# Shaping a nanobody against an ester cyclase

The starting design is a nanobody (VHH) of 114 residues, for which modelling finds no dependable way of sitting on the target, an ester cyclase from Natrialbaceae. All structures and outcomes here are computed predictions, untested by experiment.

Target, possibly a single domain of the protein: MDEDMTFSDPLTEVEGLDDYKDLMRGRLSALPDTDAEFHEIVAEDDVVVVHFTYRGTHEGEYKGIEPTGNKVEGTAVMIDRLKDGKIVERTEEFDTLSWFQQLGVNPAEI

Starting nanobody: QVQLVETGGGLVQPGGSLRLSCTASGFTFSKYPMTWYRQAPGKQRELVAVILSGNGAANYTDSVRGRFTISRDNTKNMVYLQMNSLKPEDTAVYYCNVYFGDSWGQGTQVTVSS

Residues are numbered sequentially along each chain, without an antibody numbering scheme. Every mutation is in the binder, and each variant is built on and compared with the incumbent, the best design so far.

## The CDR2 and CDR3 regions

The predicted effect of V50->L, in CDR2, is that binding gets neither stronger nor weaker. Leucine adds one carbon to a hydrophobic side chain, but neither version settles into a reliable pose, so there are no contacts to compare. Valine stays.

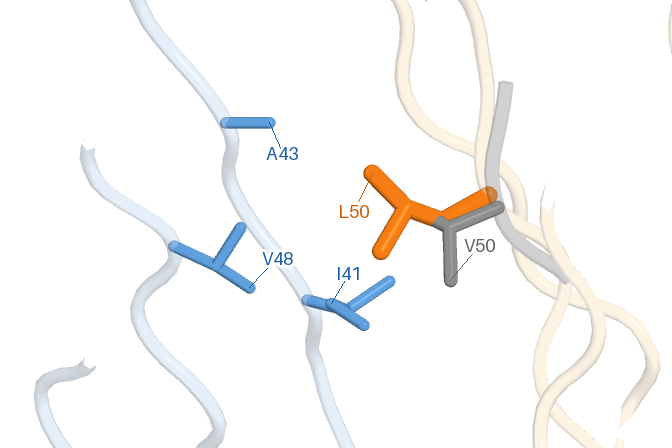
V50->L near target I41, A43 and V48, with the old side chain gray, the new one orange and the target's residues blue. Dashes in these pictures mark polar contacts in a single prediction; the text follows the consensus of the predictions, so the two can differ.

In a word, the prediction for V50->Y is worse. Tyrosine puts a large ring and a hydroxyl where a compact side chain stood. Its bulk may be unwelcome, although the pose remains too uncertain to show why. The mutation is dropped.

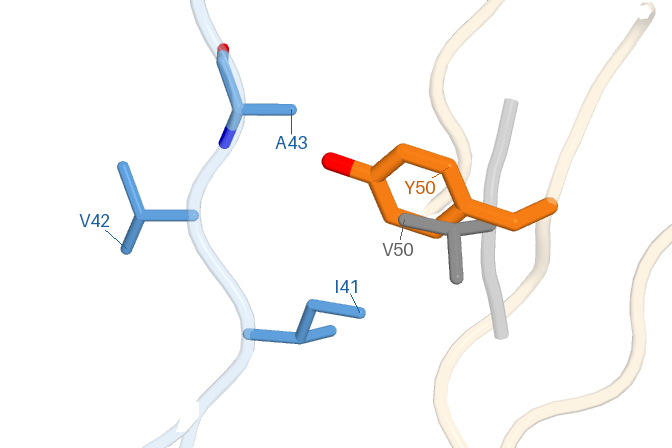
V50->Y with target I41, V42 and A43.

Compared with the incumbent, the binder carrying N59->L shows a loss of predicted affinity. This CDR2 mutation exchanges a polar amide for a hydrophobic group of similar size. The placement is still unresolved, so no particular contact can be blamed, and asparagine remains.

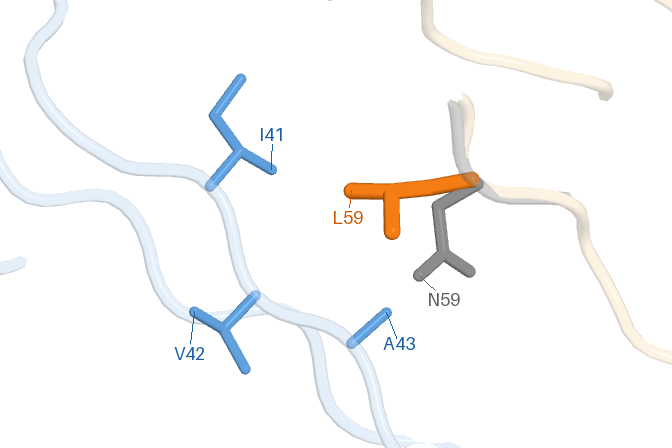
N59->L with target I41, V42 and A43, the old binder laid onto the new pose.

Y99->R, in CDR3, is predicted to leave the nanobody a poorer binder. A positive charge might seem suited to so acidic a target, but it comes at the price of an aromatic ring, and no trustworthy pose emerges to explain the result. Tyrosine is retained.

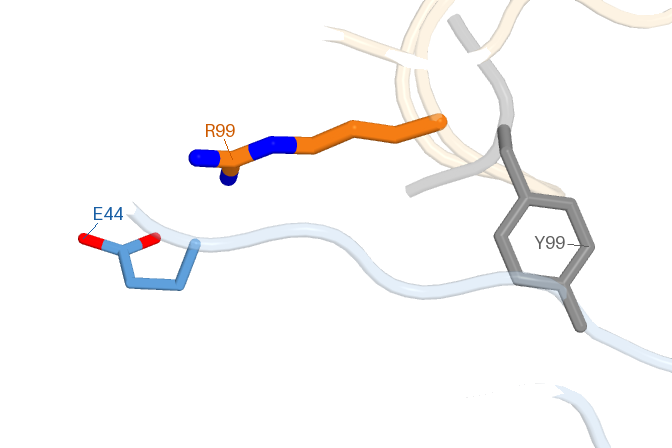
Y99->R with target E44, the old binder laid onto the new pose.

With N59->S, predicted binding goes up. The nanobody now has a defined position, in which S59 rests against target V42 and A43 and hydrogen bonds to the backbone of A43. A short side chain probably lets the binder approach this target strand more closely than asparagine or leucine allows. This variant becomes the incumbent.

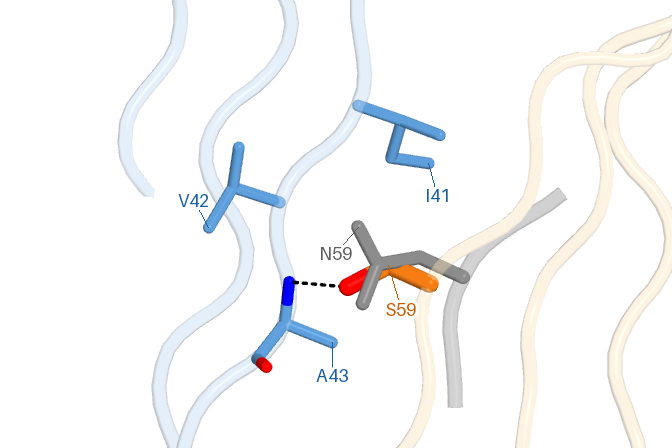
N59->S with target I41, V42 and A43.

The predicted effect of S53->V, also in CDR2, is weaker binding. Serine only grazes target F38, yet with valine the whole pose becomes uncertain again. So slight a contact does not explain the loss, and the newly found arrangement may simply be easy to upset. Serine stays.

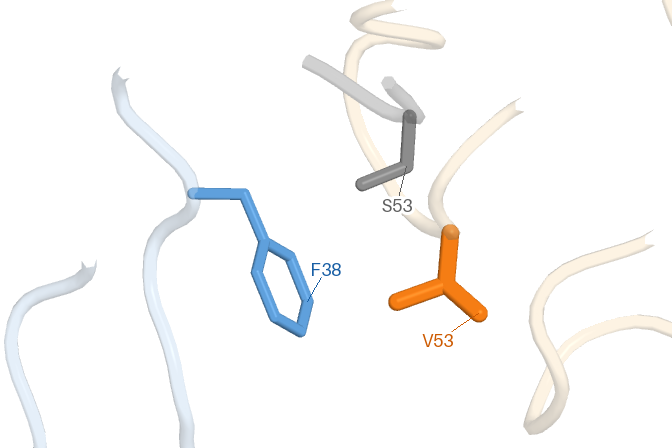
S53->V with target F38.

For F100->P, in CDR3, the computed verdict is better. Phenylalanine lies against target F38, M78 and R90, whereas proline gives these up and meets I87. Elsewhere, binder Y99 gains contact with target L82, and binder R45 forms a salt bridge with target D84. Proline restricts the backbone and takes up less room, which may let CDR3 and the framework seat more favorably. A large side chain with several partners is not necessarily the best occupant of a site. P100 is carried forward.

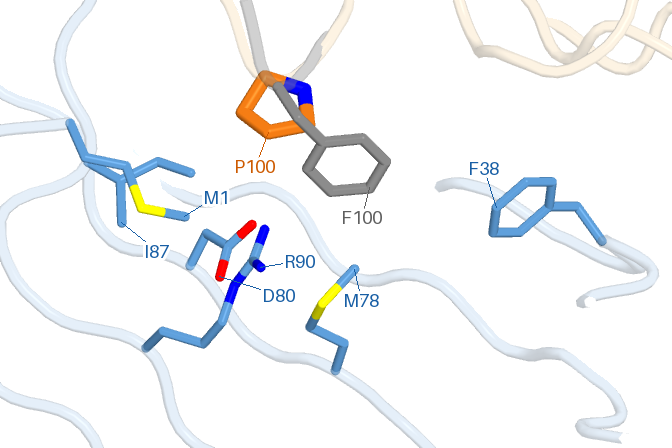
F100->P with target M1, F38, M78, D80, I87 and R90.

## Around target F38 and H39

The binder carrying L52->I shows essentially no change in predicted affinity. In CDR2, leucine covers the target strand from F38 through I41. Its isomer keeps F38, H39 and I41 but lets go of E40, which suggests that hydrophobic cover matters more here than the exact branching. The incumbent keeps leucine.

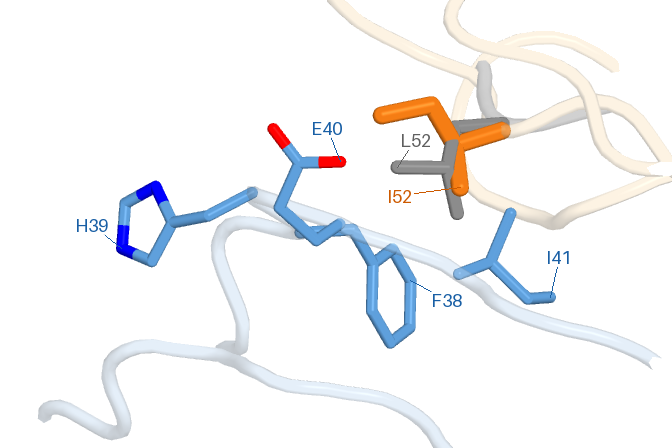
L52->I with target F38, H39, E40 and I41.

Against the incumbent, N55->Y is expected to make a poorer binder. This CDR2 asparagine hydrogen bonds to the backbone of target H39, while tyrosine finds no lasting partner. Binder L52 also loses target F38, and binder P100 loses target I87. Such scattered losses suggest that the large ring disturbs how the nanobody sits, and it is rejected.

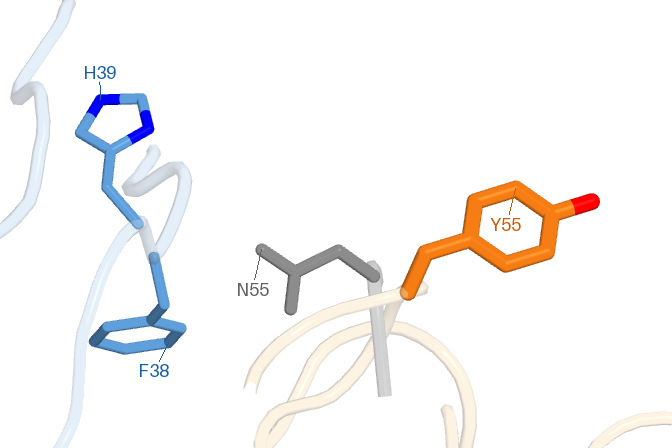
N55->Y with target F38 and H39.

With P33->I, in CDR1, modelled binding goes up. Proline touches only target F38, but isoleucine reaches the target's I41 and V50 as well, plausibly filling out a hydrophobic patch across neighboring strands. The binder's own V50 now meets target A43, and binder Y99 meets target I87. The salt bridge from binder R45 to target D84 disappears, so the added nonpolar packing appears to outweigh that charge pair. I33 joins the incumbent.

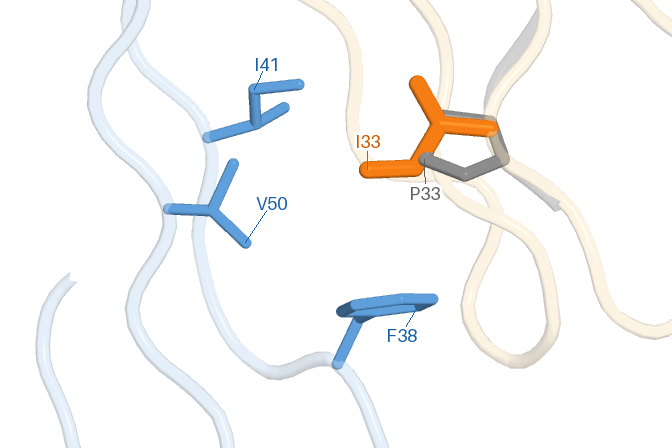
P33->I with target F38, I41 and V50.

## The target's N terminus

The expected effect of D102->F, in CDR3, is that binding weakens. Aspartate makes a hydrogen bond to the backbone of target M1, and phenylalanine replaces it with no stable contact. The binder's V50 also parts from target A43, and its Y99 from target I87. An exposed chain end probably suits a small polar group better than a ring with nowhere to bury itself. D102 is kept.

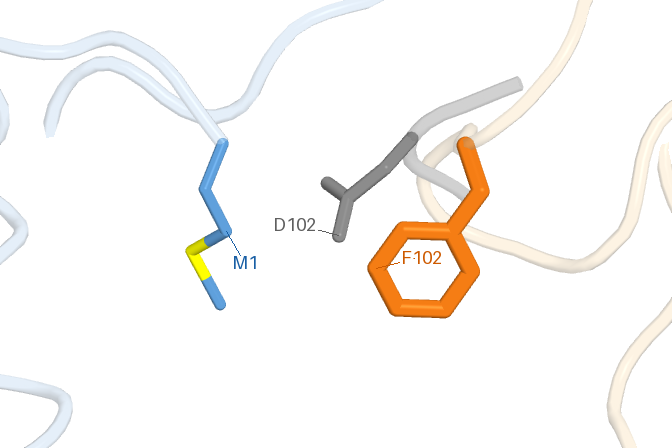
D102->F with target M1.

## CDR2 along the strand from F38 to A43

Taken together, L52->I + S53->P are predicted to be better. Isoleucine again holds target F38, H39 and I41 while releasing E40, and proline sits firmly on F38 where serine merely brushed it. Proline may stiffen the loop while offering a nonpolar surface to the aromatic ring. L52->I was neutral alone, but in an earlier incumbent, so this variant cannot by itself divide the credit. Both mutations are carried forward.

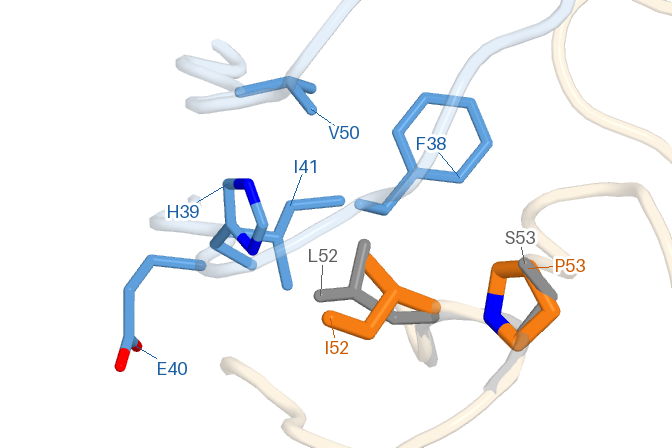
L52->I + S53->P with target F38, H39, E40, I41 and V50.

Relative to this incumbent, S59->A brings no appreciable change in computed affinity. Alanine lacks the hydrogen bond to the backbone of target A43, but keeps contact with V42 and A43 and adds I41. Binder V50 loses its contact with target A43. Since the hydroxyl can go at no clear cost, small size looks like the main virtue at position 59. Serine remains.

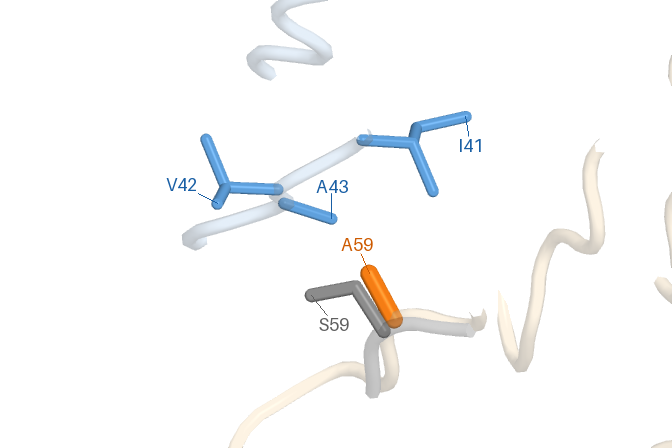
S59->A with target I41, V42 and A43.

S59->I is predicted to leave the nanobody a far poorer binder. Isoleucine touches the same target residues as alanine, I41, V42 and A43, and likewise lacks the hydrogen bond. This time, however, binder L47 comes away from target L82, binder V50 from target A43, and binder N55 from the backbone of target H39. The branched side chain seems to act as a wedge between closely fitting surfaces, in keeping with the poor showing of asparagine and leucine. It is discarded.

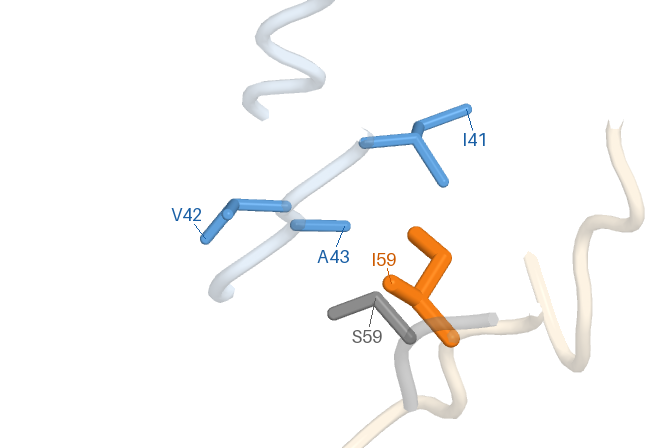
S59->I with target I41, V42 and A43.

With the reversion I52->L, predicted binding stays put. Leucine regains target E40 and retains F38, H39 and I41. The two isomers again prove interchangeable, which points to S53->P as the source of the double mutation's gain. The incumbent keeps I52.

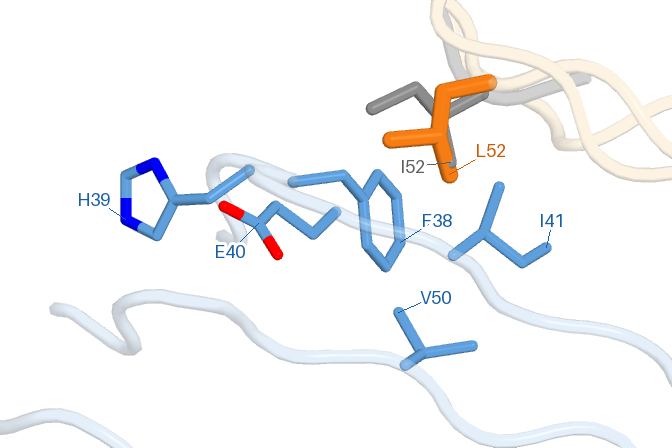
I52->L with target F38, H39, E40, I41 and V50.

The computed effect of P53->V is that binding gets neither stronger nor weaker. Valine gives up proline's contact with target F38 and finds no consistent replacement. Meanwhile binder K31 forms a salt bridge with target D35 and binder I52 reaches target E40, perhaps making up the difference. Valine was harmful here in an earlier incumbent, so its effect evidently depends on the surrounding design, and proline is not the only workable choice. P53 stays.

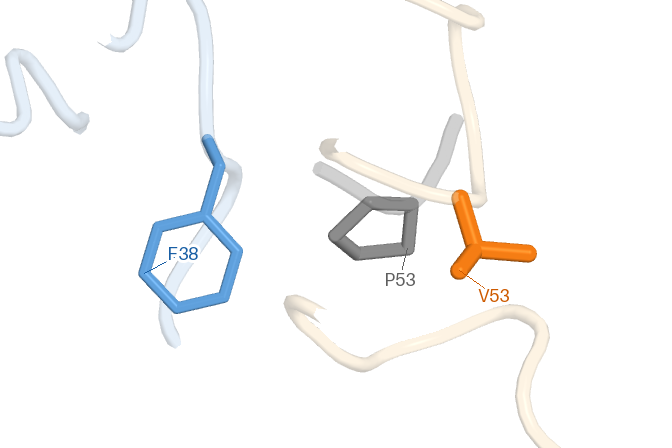
P53->V with target F38.

In a word, N55->S is modelled as neutral. Serine makes only a glancing contact with target H39 in place of asparagine's hydrogen bond to its backbone, and the salt bridge between binder K31 and target D35 appears again. The hydrogen bond therefore seems replaceable, and the earlier trouble with tyrosine more probably reflects its bulk. N55 is retained.

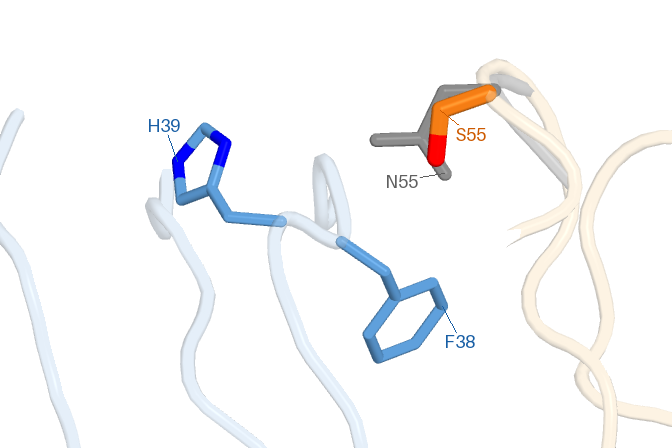
N55->S with target F38 and H39.

## The assembled interface

The best design overall carries P33->I + L52->I + S53->P + N59->S + F100->P. It is predicted to bind far better than the starting nanobody, and its interface is modelled with confidence.

Final nanobody: QVQLVETGGGLVQPGGSLRLSCTASGFTFSKYIMTWYRQAPGKQRELVAVIIPGNGAASYTDSVRGRFTISRDNTKNMVYLQMNSLKPEDTAVYYCNVYPGDSWGQGTQVTVSS

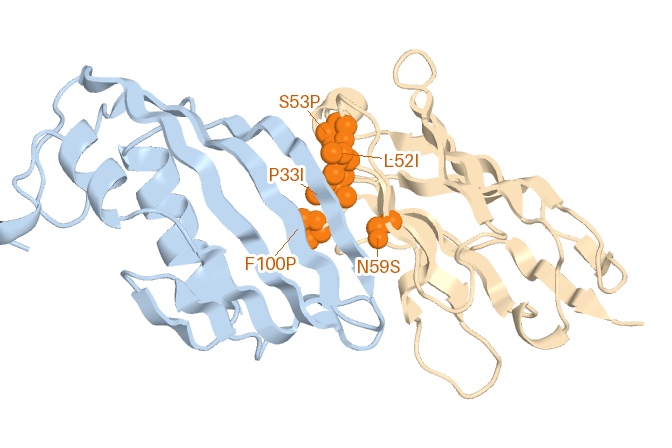
The whole final complex, with the target pale blue, the binder pale orange and the side chains that differ from the start as orange spheres.

The predictions favor compact hydrophobic cover for the target strand from F38 to A43. Binder I33 spans the target's F38, I41 and V50, and the binder's V50 lies on I41 and A43. Isoleucine or leucine serves at binder position 52, and proline at 53, where valine is also tolerated in the finished design. Position 59 needs a very small residue, serine or alanine, against target V42 and A43. Position 55 does well with a modest polar one, asparagine or serine, beside target H39.

On the adjoining surface, binder Y99 lies against target V48, D80, L82 and I87 and hydrogen bonds to D80. The predictions prefer proline to phenylalanine at binder position 100, against target M1 and I87, with D102 supplying a polar partner for the M1 backbone. The framework completes the interface: binder L47 meets target L82, while binder Y37, Q44, R45 and W104 gather around target K83, D84 and G85. Binder D62 lies close to the like charge of target E44, a possible liability that no variant examines.

The models disfavor aromatic rings at binder positions 50, 55 and 102, arginine in place of Y99 and, most strongly, bulk at position 59. They reward hydrophobic packing where the target has room for it, and small side chains where the two proteins must lie close.